# Shaping a nanobody against ribosomal protein L30

How does a binder grip a surface dominated by charged and polar side chains? Water already serves these groups well, so burying them tends to pay only if the binder supplies suitable partners, while also covering the nonpolar patches nearby. A nanobody faces this problem at a site on 50S ribosomal protein L30 from an unclassified Candidatus Riflebacteria bacterium.

Target sequence: MHCAKCAASKSWRDIVALLQARSSTAKEKTMTEKKVTIKLIKSMIGATQRQIKTLRALGLRRMQQEVEQVATPQILGMLDKVQRWVEIK

Starting nanobody: EVQLVESGGGLVQAGGSLRLSCAASGRTDDIGTMGWFRQAPGKERTFVARINVYIGITYYADSVKGRFTISRDNAKNTVYLQMNSLKPEDTAIYYCAARSVYNDSDDFDYWGQGTQVTVSS

Co-folded model of the target and the binder:
């Protein structure tokens, strides 16, 4: 079953916060069924083989590379697994 | 070596609201996902909501969409679950959970002790 529950809907008003410094106030980034720009911001060294495959499947091969993807449930699931290596614009 | 401490549970009337908090401490720099699960008496633990700490994407179980909101305060390593329009069927022990950025599975690595939420008619 490909999951009637996989309509993992997202709040489009969610405020995105990075883990680095708490002093920054993150502006909202809402990513449900819309195009997103994904940037590789961290070296793949140290990532698991599965995470490396996921990054490459997203189209990310080089540091600072940006790709545009539709935020389908599949793409969101991939981002869920590699979130530390990417930034979403 | 990550500790998760829930608070904010209690008794509330149906239709009411409650806000749960989960504070993470210890080696929190590798946490990538935080979330909430719940377990009603005699039932299996089920997913409620989760948030990706690096990219901010949230996910909800269908049973709570539109009523519950998960959010995070980065400065405090704290995740909140705002529960509105509560129903008696929301009665459960609510568990905070966290997953490492290096965990390739859907399983969560760290679990809190749980906080009781009771919704009376």
């Amino acid at each position: 079953m490909h999951c009637a529950k996989c309509a993992a809907s997202k709040s489009w008003r969610d405020i995105v916060a990075l883990l680095q410094a708490r002093s920054s106030t993150a502006k909202e980034k809402t990513m449900t069924e819309k195009k997103v720009t994904i940037k590789l911001i961290k070296s793949m060294i140290g990532a698991t083989q599965r995470q490396i495959k996921t990054l490459r499947a997203l189209g990310l091969r080089r540091m600072q590379q940006e790709v545009e993807q539709v935020a389908t449930p599949q793409i969101l699931g991939m981002l869920d697994k590699v979130q530390r290596w990417v930034e979403i614009k | 070596e990550v500790q998760l401490v829930e608070s904010g549970g209690g008794l509330v009337q149906a239709g009411g609201s409650l806000r749960l908090s989960c504070a993470a401490s210890g080696r929190t720099d590798d946490i990538g996902t935080m979330g909430w699960f719940r377990q009603a008496p005699g039932k299996e633990r089920t997913f409620v909501a989760r948030i990706n700490v690096y990219i901010g994407i949230t996910y909800y179980a269908d049973s709570v969409k539109g009523r519950f909101t998960i959010s995070r305060d980065n400065a405090k390593n704290t995740v909140y679950l705002q529960m509105n329009s509560l129903k008696p069927e929301d009665t459960a022990i609510y568990y905070c959970a966290a997953r490492s950025v290096y965990n390739d599975s859907d399983d969560f690595d760290y679990w809190g002790q749980g906080t009781q939420v009771t919704v009376s008619s």

All structures and outcomes here come from computation, with none measured by experiment. Residues are numbered sequentially along each chain, not by an antibody scheme. Each candidate mutates the nanobody's binding loops (CDR1, CDR2 and CDR3) and is compared with its parent, the current lead, meaning the best design so far.

## Candidate 1

What follows from combining Asp30 to Ile in CDR1, Ile57 to Glu and Thr58 to Ser in CDR2, and Asp104 to Leu in CDR3?

The candidate ranks far lower, and the starting design remains the current lead. Originally, Asp30 forms a salt bridge with target Arg84, and Asp104 hydrogen-bonds to target Thr48, while Ile57 and Thr58 make little or no contact. The mutant has no reliable pose. Losing acidic partners for a basic surface may hurt, but the mutations cannot be judged separately.

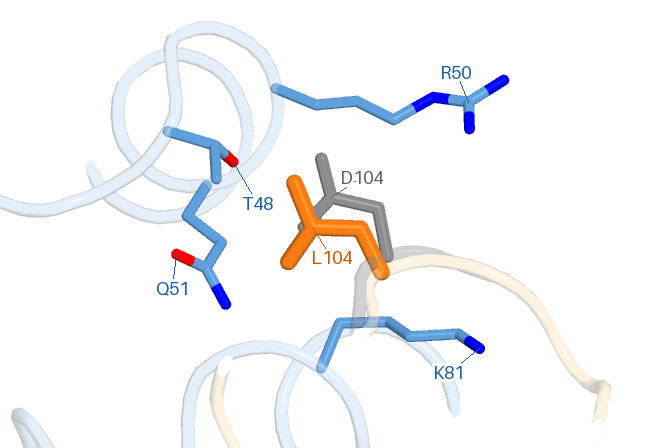
Asp104 to Leu is shown with the old side chain gray, the new one orange, and target Thr48, Arg50, Gln51 and Lys81 blue. The close-ups each come from a single predicted structure, whose polar contacts are dashed; the text counts only contacts that most of the models share.

## Candidate 2

How does the nanobody fare with Thr33 to Arg in CDR1, Asn52 to Thr and Gly56 to Thr in CDR2, and Arg99 to His in CDR3?

This set is predicted to be severely damaging. In the current lead, Thr33 hydrogen-bonds to target Gln83, while target Asp80 takes a hydrogen bond from Asn52 and a salt bridge from Arg99. Gly56 has no consistent partner. The mutant cannot be placed with confidence, perhaps because so much of this polar network changes at once.

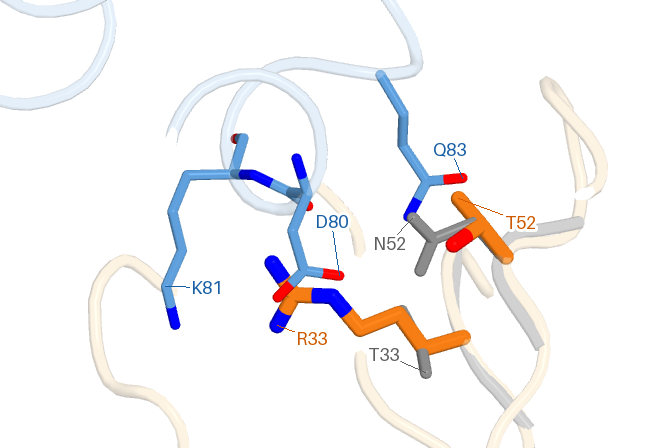
Asn52 to Thr and Thr33 to Arg appear beside target Asp80, Lys81 and Gln83.

## Candidate 3

What does Asp104 to Phe in CDR3 do alone?

By the model, it makes the nanobody much less likely to bind. Asp104 hydrogen-bonds to target Thr48 and rests against target Arg50. A phenyl ring cannot supply that bond, and with no dependable pose emerging, it seems that nothing in this background compensates.

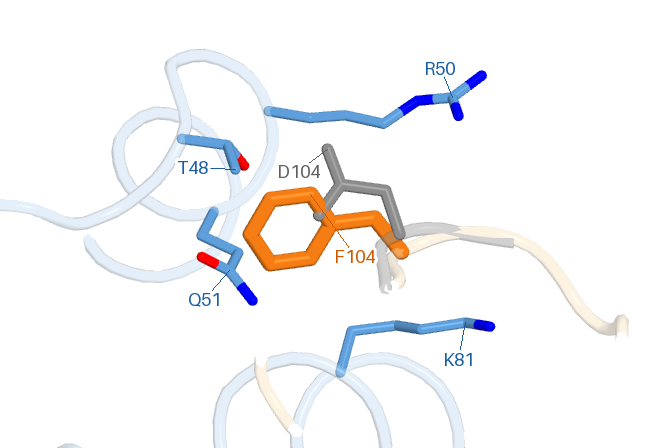
Asp104 to Phe is drawn with target Thr48, Arg50, Gln51 and Lys81.

## Candidate 4

What is the effect of Val53 to Leu in CDR2?

The modelled interface improves, and this candidate becomes the current lead. Valine and leucine alike hydrogen-bond to target Gln83 through the backbone. The pose shifts, but the contacts do not explain the gain.

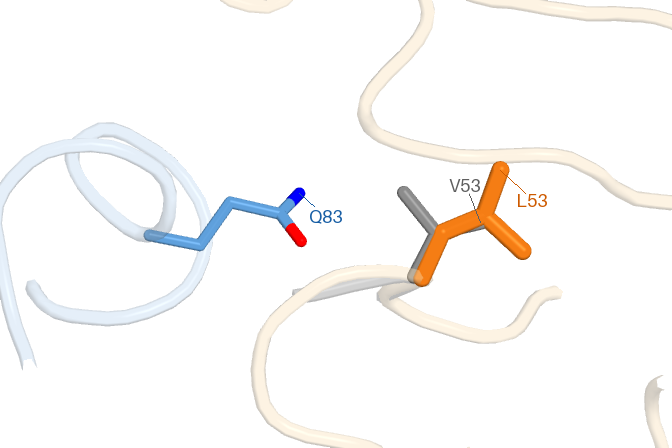
Val53 to Leu is seen next to target Gln83.

## Candidate 5

With Leu53 in place, how does Asp104 to Phe in CDR3 fare?

It ranks far lower and is set aside. In the current lead, Asp104 has a salt bridge to target Arg50 as well as its hydrogen bond to target Thr48. Phenylalanine can offer neither, which may explain why no convincing complex forms when it is the only change.

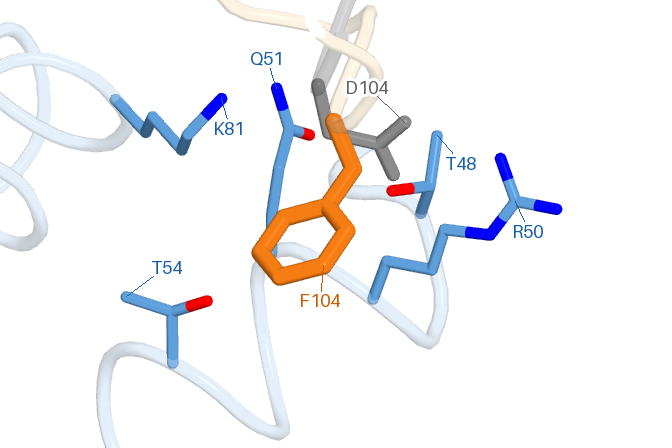
Asp104 to Phe appears among target Thr48, Arg50, Gln51, Thr54 and Lys81.

## Candidate 6

What happens when Gly32 to Arg in CDR1, Asn52 to Met and Ile55 to Leu in CDR2, and Asp104 to Phe in CDR3 come together?

The combination is predicted to be advantageous and becomes the current lead. Arg32 keeps glycine's backbone hydrogen bond to target Gln83. It also forms a salt bridge with target Asp80, bonds to that residue's backbone and lies against target Lys81. Met52 trades asparagine's hydrogen bond to target Asp80 for packing, still touching Gln83. Leu55 adds target Val86 to the Leu79, Gln83 and Ile88 that isoleucine covers. Phe104 gives up aspartate's polar bonds and settles against target Arg50, Gln51 and Lys81, whose methylene groups can support a ring.

As the pose shifts, binder Asp29 gains a backbone hydrogen bond to target Arg84, and binder Thr33 bonds to target Asp80. Binder Arg99 no longer sits close to the like charge of target Lys81. Lost are the salt bridge from binder Arg50 to target Asp80 and the hydrogen bond from binder Tyr102 to target Arg84. No single mutation can take the credit, but the effect of Phe104 appears to depend on its companions.

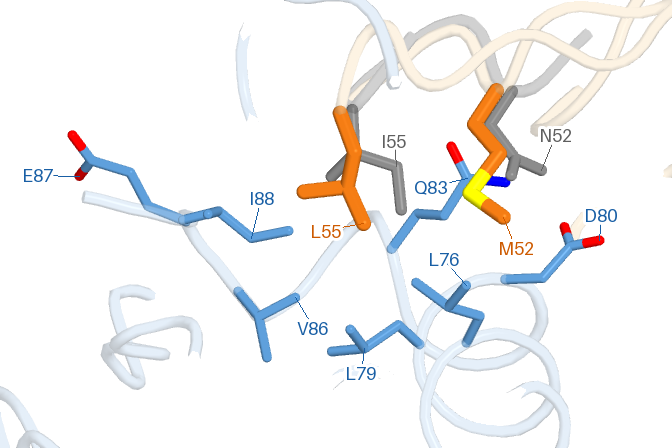
Ile55 to Leu and Asn52 to Met are shown with target residues including Leu79, Asp80, Gln83, Val86 and Ile88.

## Candidate 7

How does CDR2 respond to Leu53 to Tyr?

The modelled interface deteriorates, so Leu53 stays. The backbone bond to target Gln83 survives, but the pose moves. Binder Arg32, Thr33 and Tyr54 lose hydrogen bonds to the target's Asp80 backbone, Gln83 and Arg84, respectively. A new backbone bond from binder Leu55 to target Gln83 and contact between binder Ile57 and target Val16 apparently fall short of compensating.

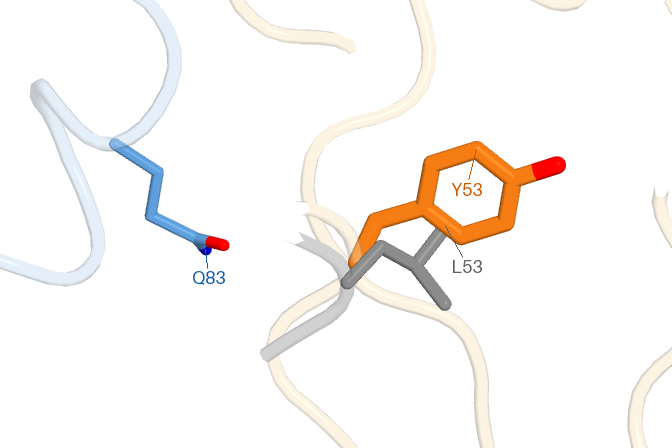
Leu53 to Tyr is drawn beside target Gln83.

## Candidate 8

What comes of Tyr54 to Phe in CDR2?

This mutation is expected to reduce affinity sharply. Phenylalanine retains the backbone bond to target Gln83 and the packing against target Gln83 and Arg84, but lacks the hydrogen bond to Arg84. In the altered pose, target Gln83 gains contact with binder Arg32 and loses its bond to binder Thr33. Since only a hydroxyl is removed, that group seems to matter greatly.

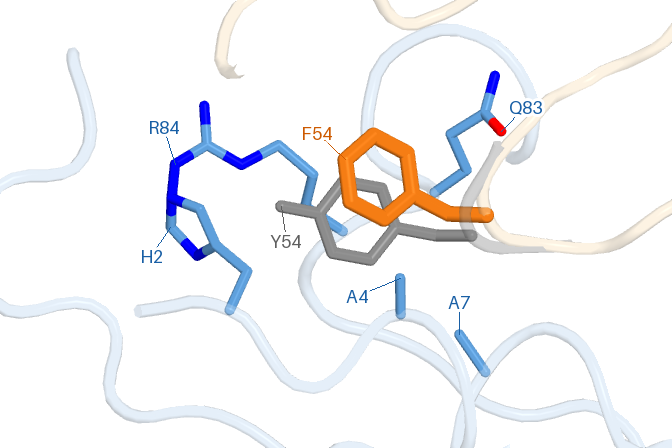
Tyr54 to Phe appears with target Gln83 and Arg84, along with His2, Ala4 and Ala7.

## Candidate 9

Where does a design rank with Arg32 to Ser in CDR1, Tyr54 to Trp and Leu55 to Gly in CDR2, and Tyr102 to Asn in CDR3?

It ranks far below the current lead. The mutations remove the charge that pairs with target Asp80, the hydroxyl beside target Arg84 and the side chain covering target Leu79, Val86 and Ile88. Tyr102 only grazes the target beforehand. No trustworthy pose remains, and any of these losses could contribute.

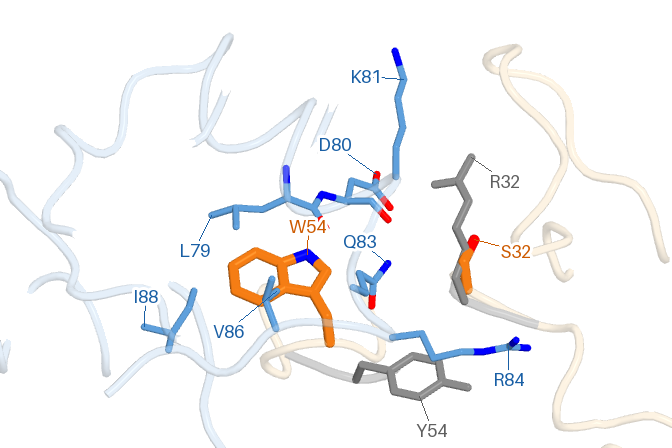
Tyr54 to Trp and Arg32 to Ser are seen near target Asp80, Lys81, Gln83 and Arg84.

## Candidate 10

What does Thr33 to Ser do in CDR1?

It is predicted to be tolerated, ranking about the same, and the current lead keeps Thr33. Despite a shift in pose, serine preserves the hydrogen bonds to target Asp80 and Gln83. This suggests that threonine's methyl group adds little.

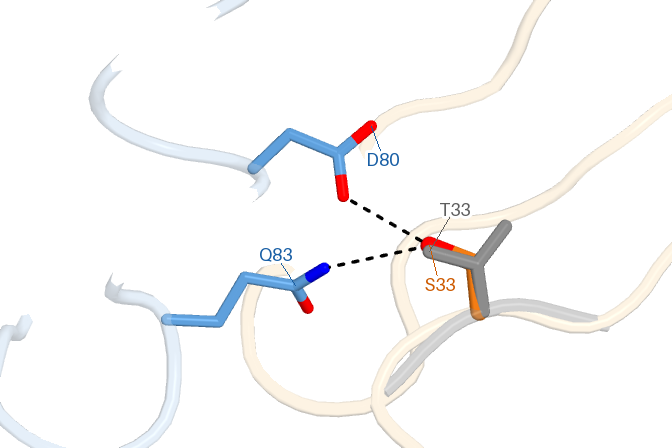
Thr33 to Ser is shown with target Asp80 and Gln83.

## Candidate 11

How does Ile57 to Ser in CDR2 affect the design?

Binding becomes much less likely, by the model. Ile57 now rests against target Trp12 in the current lead, whereas the serine variant finds no reliable placement. A small polar group is probably a poor substitute for hydrocarbon beside an indole ring.

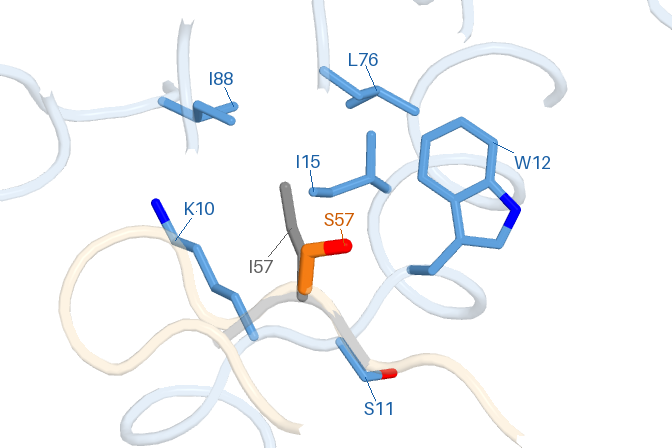
Ile57 to Ser appears among target residues including Trp12, Ile15, Leu76 and Ile88.

## Candidate 12

What is the outcome of Leu55 to Ser in CDR2?

The mutation is predicted to be highly damaging. Leu55 fits against target Leu79, Gln83, Val86 and Ile88, a mostly nonpolar patch. Serine yields no credible pose, plausibly because it is too short and polar to shield that patch from water.

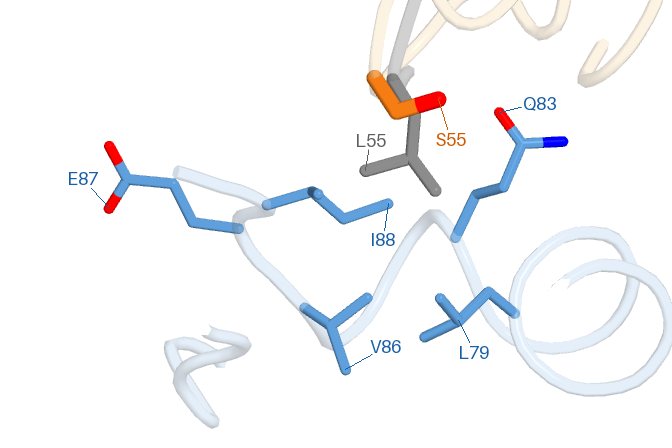
Leu55 to Ser is drawn with target Leu79, Gln83, Val86, Glu87 and Ile88.

## Candidate 13

What results from Arg32 to Ser in CDR1, Leu55 to Phe and Thr58 to Ile in CDR2, and Arg99 to Ala in CDR3?

Together they are expected to reduce affinity greatly. Arg32 and Arg99 each form a salt bridge with target Asp80, Leu55 covers the nonpolar patch, and Thr58 merely brushes target Trp12. The mutant's placement is uncertain. Lost charge pairing is a plausible cause, though a poor fit of the ring at position 55 could also contribute.

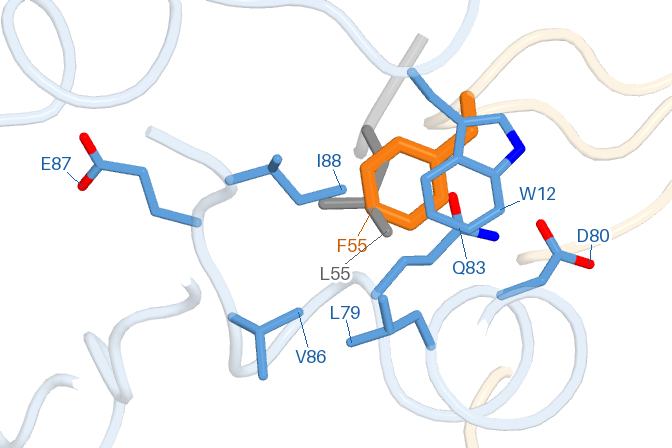
Leu55 to Phe is seen with target residues including Trp12, Leu79, Gln83, Val86 and Ile88.

## Candidate 14

How does Thr33 to Asn in CDR1 fare?

It ranks far higher and becomes the current lead. Threonine hydrogen-bonds to target Asp80 and Gln83, whereas asparagine bonds only to Asp80. The pose adjusts, and binder Arg32 gains packing against target Gln83 while losing its bond to the backbone of target Asp80. The amide may meet the carboxylate with better geometry, but the contacts alone do not explain so large a gain.

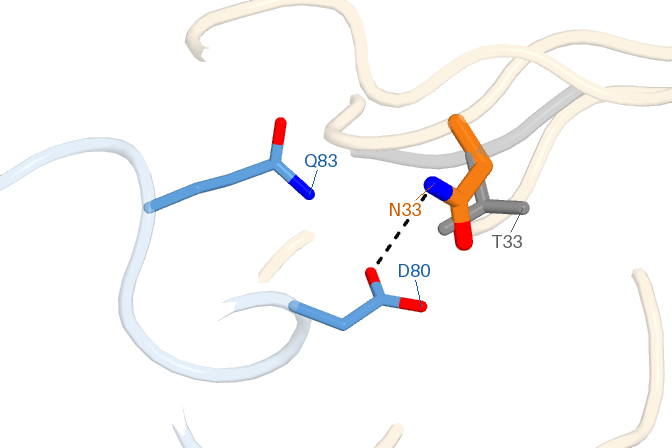
Thr33 to Asn appears beside target Asp80 and Gln83.

## Candidate 15

What follows from Asn33 to Leu in CDR1?

The modelled interface deteriorates badly, so Asn33 is kept. Leucine is similar in size but cannot make the hydrogen bond to target Asp80, and it only skims that residue and target Gln83. As the pose moves, binder Tyr102 also loses its packing against target Thr48. Taken with the threonine and serine results, this points to a need for a compact hydrogen-bond donor.

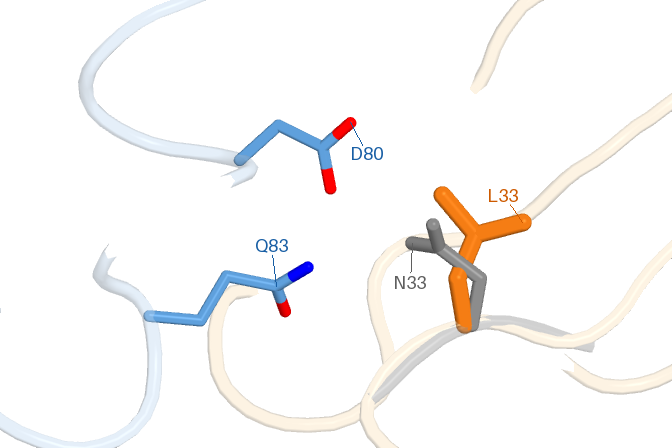
Asn33 to Leu is shown next to target Asp80 and Gln83.

## Candidate 16

What happens with Asp30 to Tyr and Arg32 to Leu in CDR1, Tyr54 to Trp in CDR2, and Val101 to Trp in CDR3?

The model makes this candidate far less likely to bind. In the current lead, target Arg84 is held by a salt bridge from Asp30, a hydrogen bond from Tyr54 and packing from Val101, while Arg32 pairs with target Asp80. The mutant has no well-defined pose. Lost charges and crowding by large rings are possible causes that cannot be told apart here.

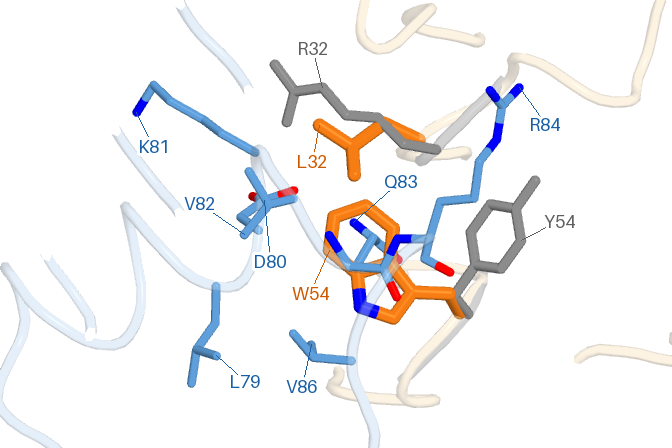
Tyr54 to Trp and Arg32 to Leu are drawn near target Asp80, Lys81, Gln83 and Arg84.

## Candidate 17

What is the effect of Arg32 to Tyr in CDR1?

A large drop in affinity is predicted. Arg32 forms a salt bridge with target Asp80 and lies along target Lys81 and Gln83. Tyrosine offers bulk without charge and gives no dependable pose, suggesting that this design relies on arginine's charge and flexible reach.

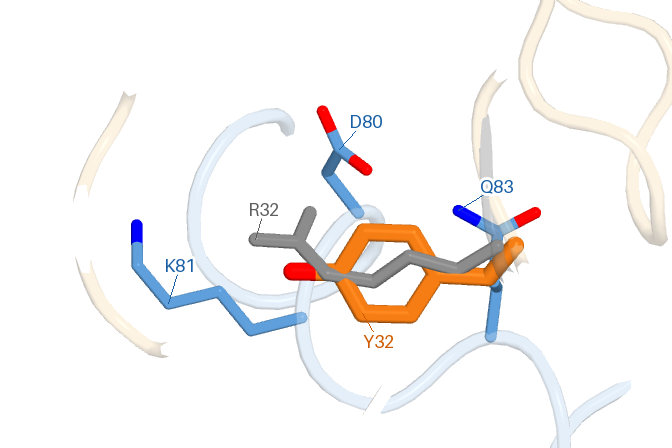
Arg32 to Tyr appears with target Asp80, Lys81 and Gln83.

## Candidate 18

How does the design respond to Tyr54 to Gln in CDR2?

It ranks much lower, and Tyr54 stays. Glutamine keeps the backbone bond and packing with target Gln83 but neither bonds to target Arg84 nor rests against it. The shifted pose gives binder Leu55 a backbone bond to target Gln83, which loses its packing with binder Arg32. Binder Ile57 and Tyr59 now meet target Leu18 and Ile15, respectively. These additions seem unable to replace tyrosine's hold on target Arg84.

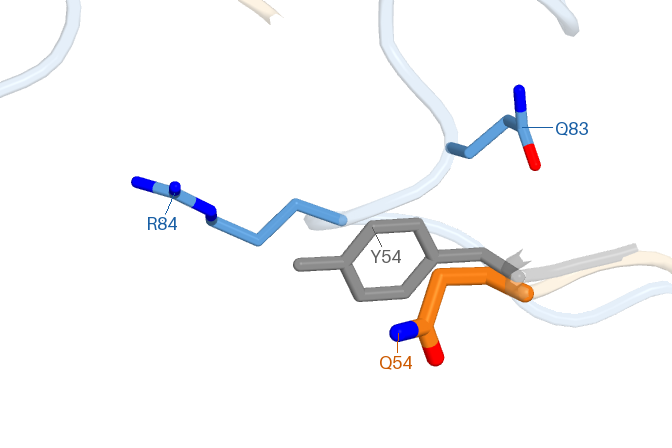
Tyr54 to Gln is seen beside target Gln83 and Arg84.

## What this target wants from a binder

The best design overall is candidate 14, which ranks far above the start and has a confidently predicted interface. It carries Gly32 to Arg, Thr33 to Asn, Asn52 to Met, Val53 to Leu, Ile55 to Leu and Asp104 to Phe.

Final nanobody: EVQLVESGGGLVQAGGSLRLSCAASGRTDDIRNMGWFRQAPGKERTFVARIMLYLGITYYADSVKGRFTISRDNAKNTVYLQMNSLKPEDTAIYYCAARSVYNFSDDFDYWGQGTQVTVSS

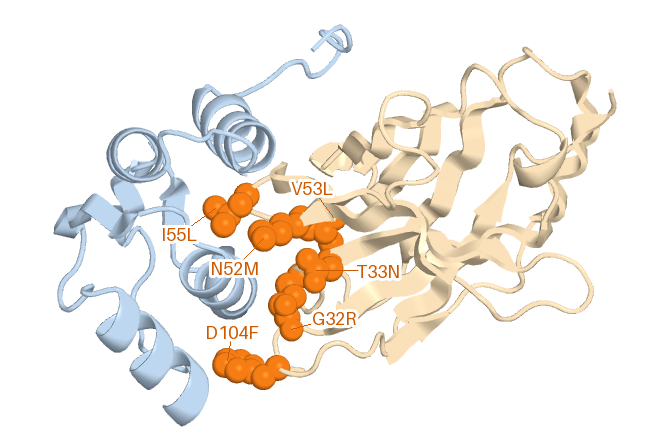
The whole final complex shows the target in pale blue and the binder in pale orange, with side chains that differ from the start as orange spheres.

The predictions favor an interface centered on target Asp80, Gln83 and Arg84. Target Asp80 suits positive charges and compact donors: in the final model it pairs with binder Arg32 and, once again, binder Arg50, and accepts a hydrogen bond from binder Asn33. Target Gln83 is held by backbone bonds from binder positions 32, 53 and 54. Target Arg84 pairs with binder Asp30 and appears to need both the ring and the hydroxyl of binder Tyr54.

Around this polar center, the predictions favor aliphatic side chains on the binder: Leu55 over target Leu79, Val86 and Ile88, isoleucine rather than serine at 57, and leucine rather than valine or tyrosine at 53. Binder Met52 and Phe104 are supported only as part of a combination.

The changes to avoid, by the model, are replacing Tyr54 or Arg32, putting leucine at 33, shrinking 55 or 57 to serine, and exchanging Asp104 for phenylalanine in isolation.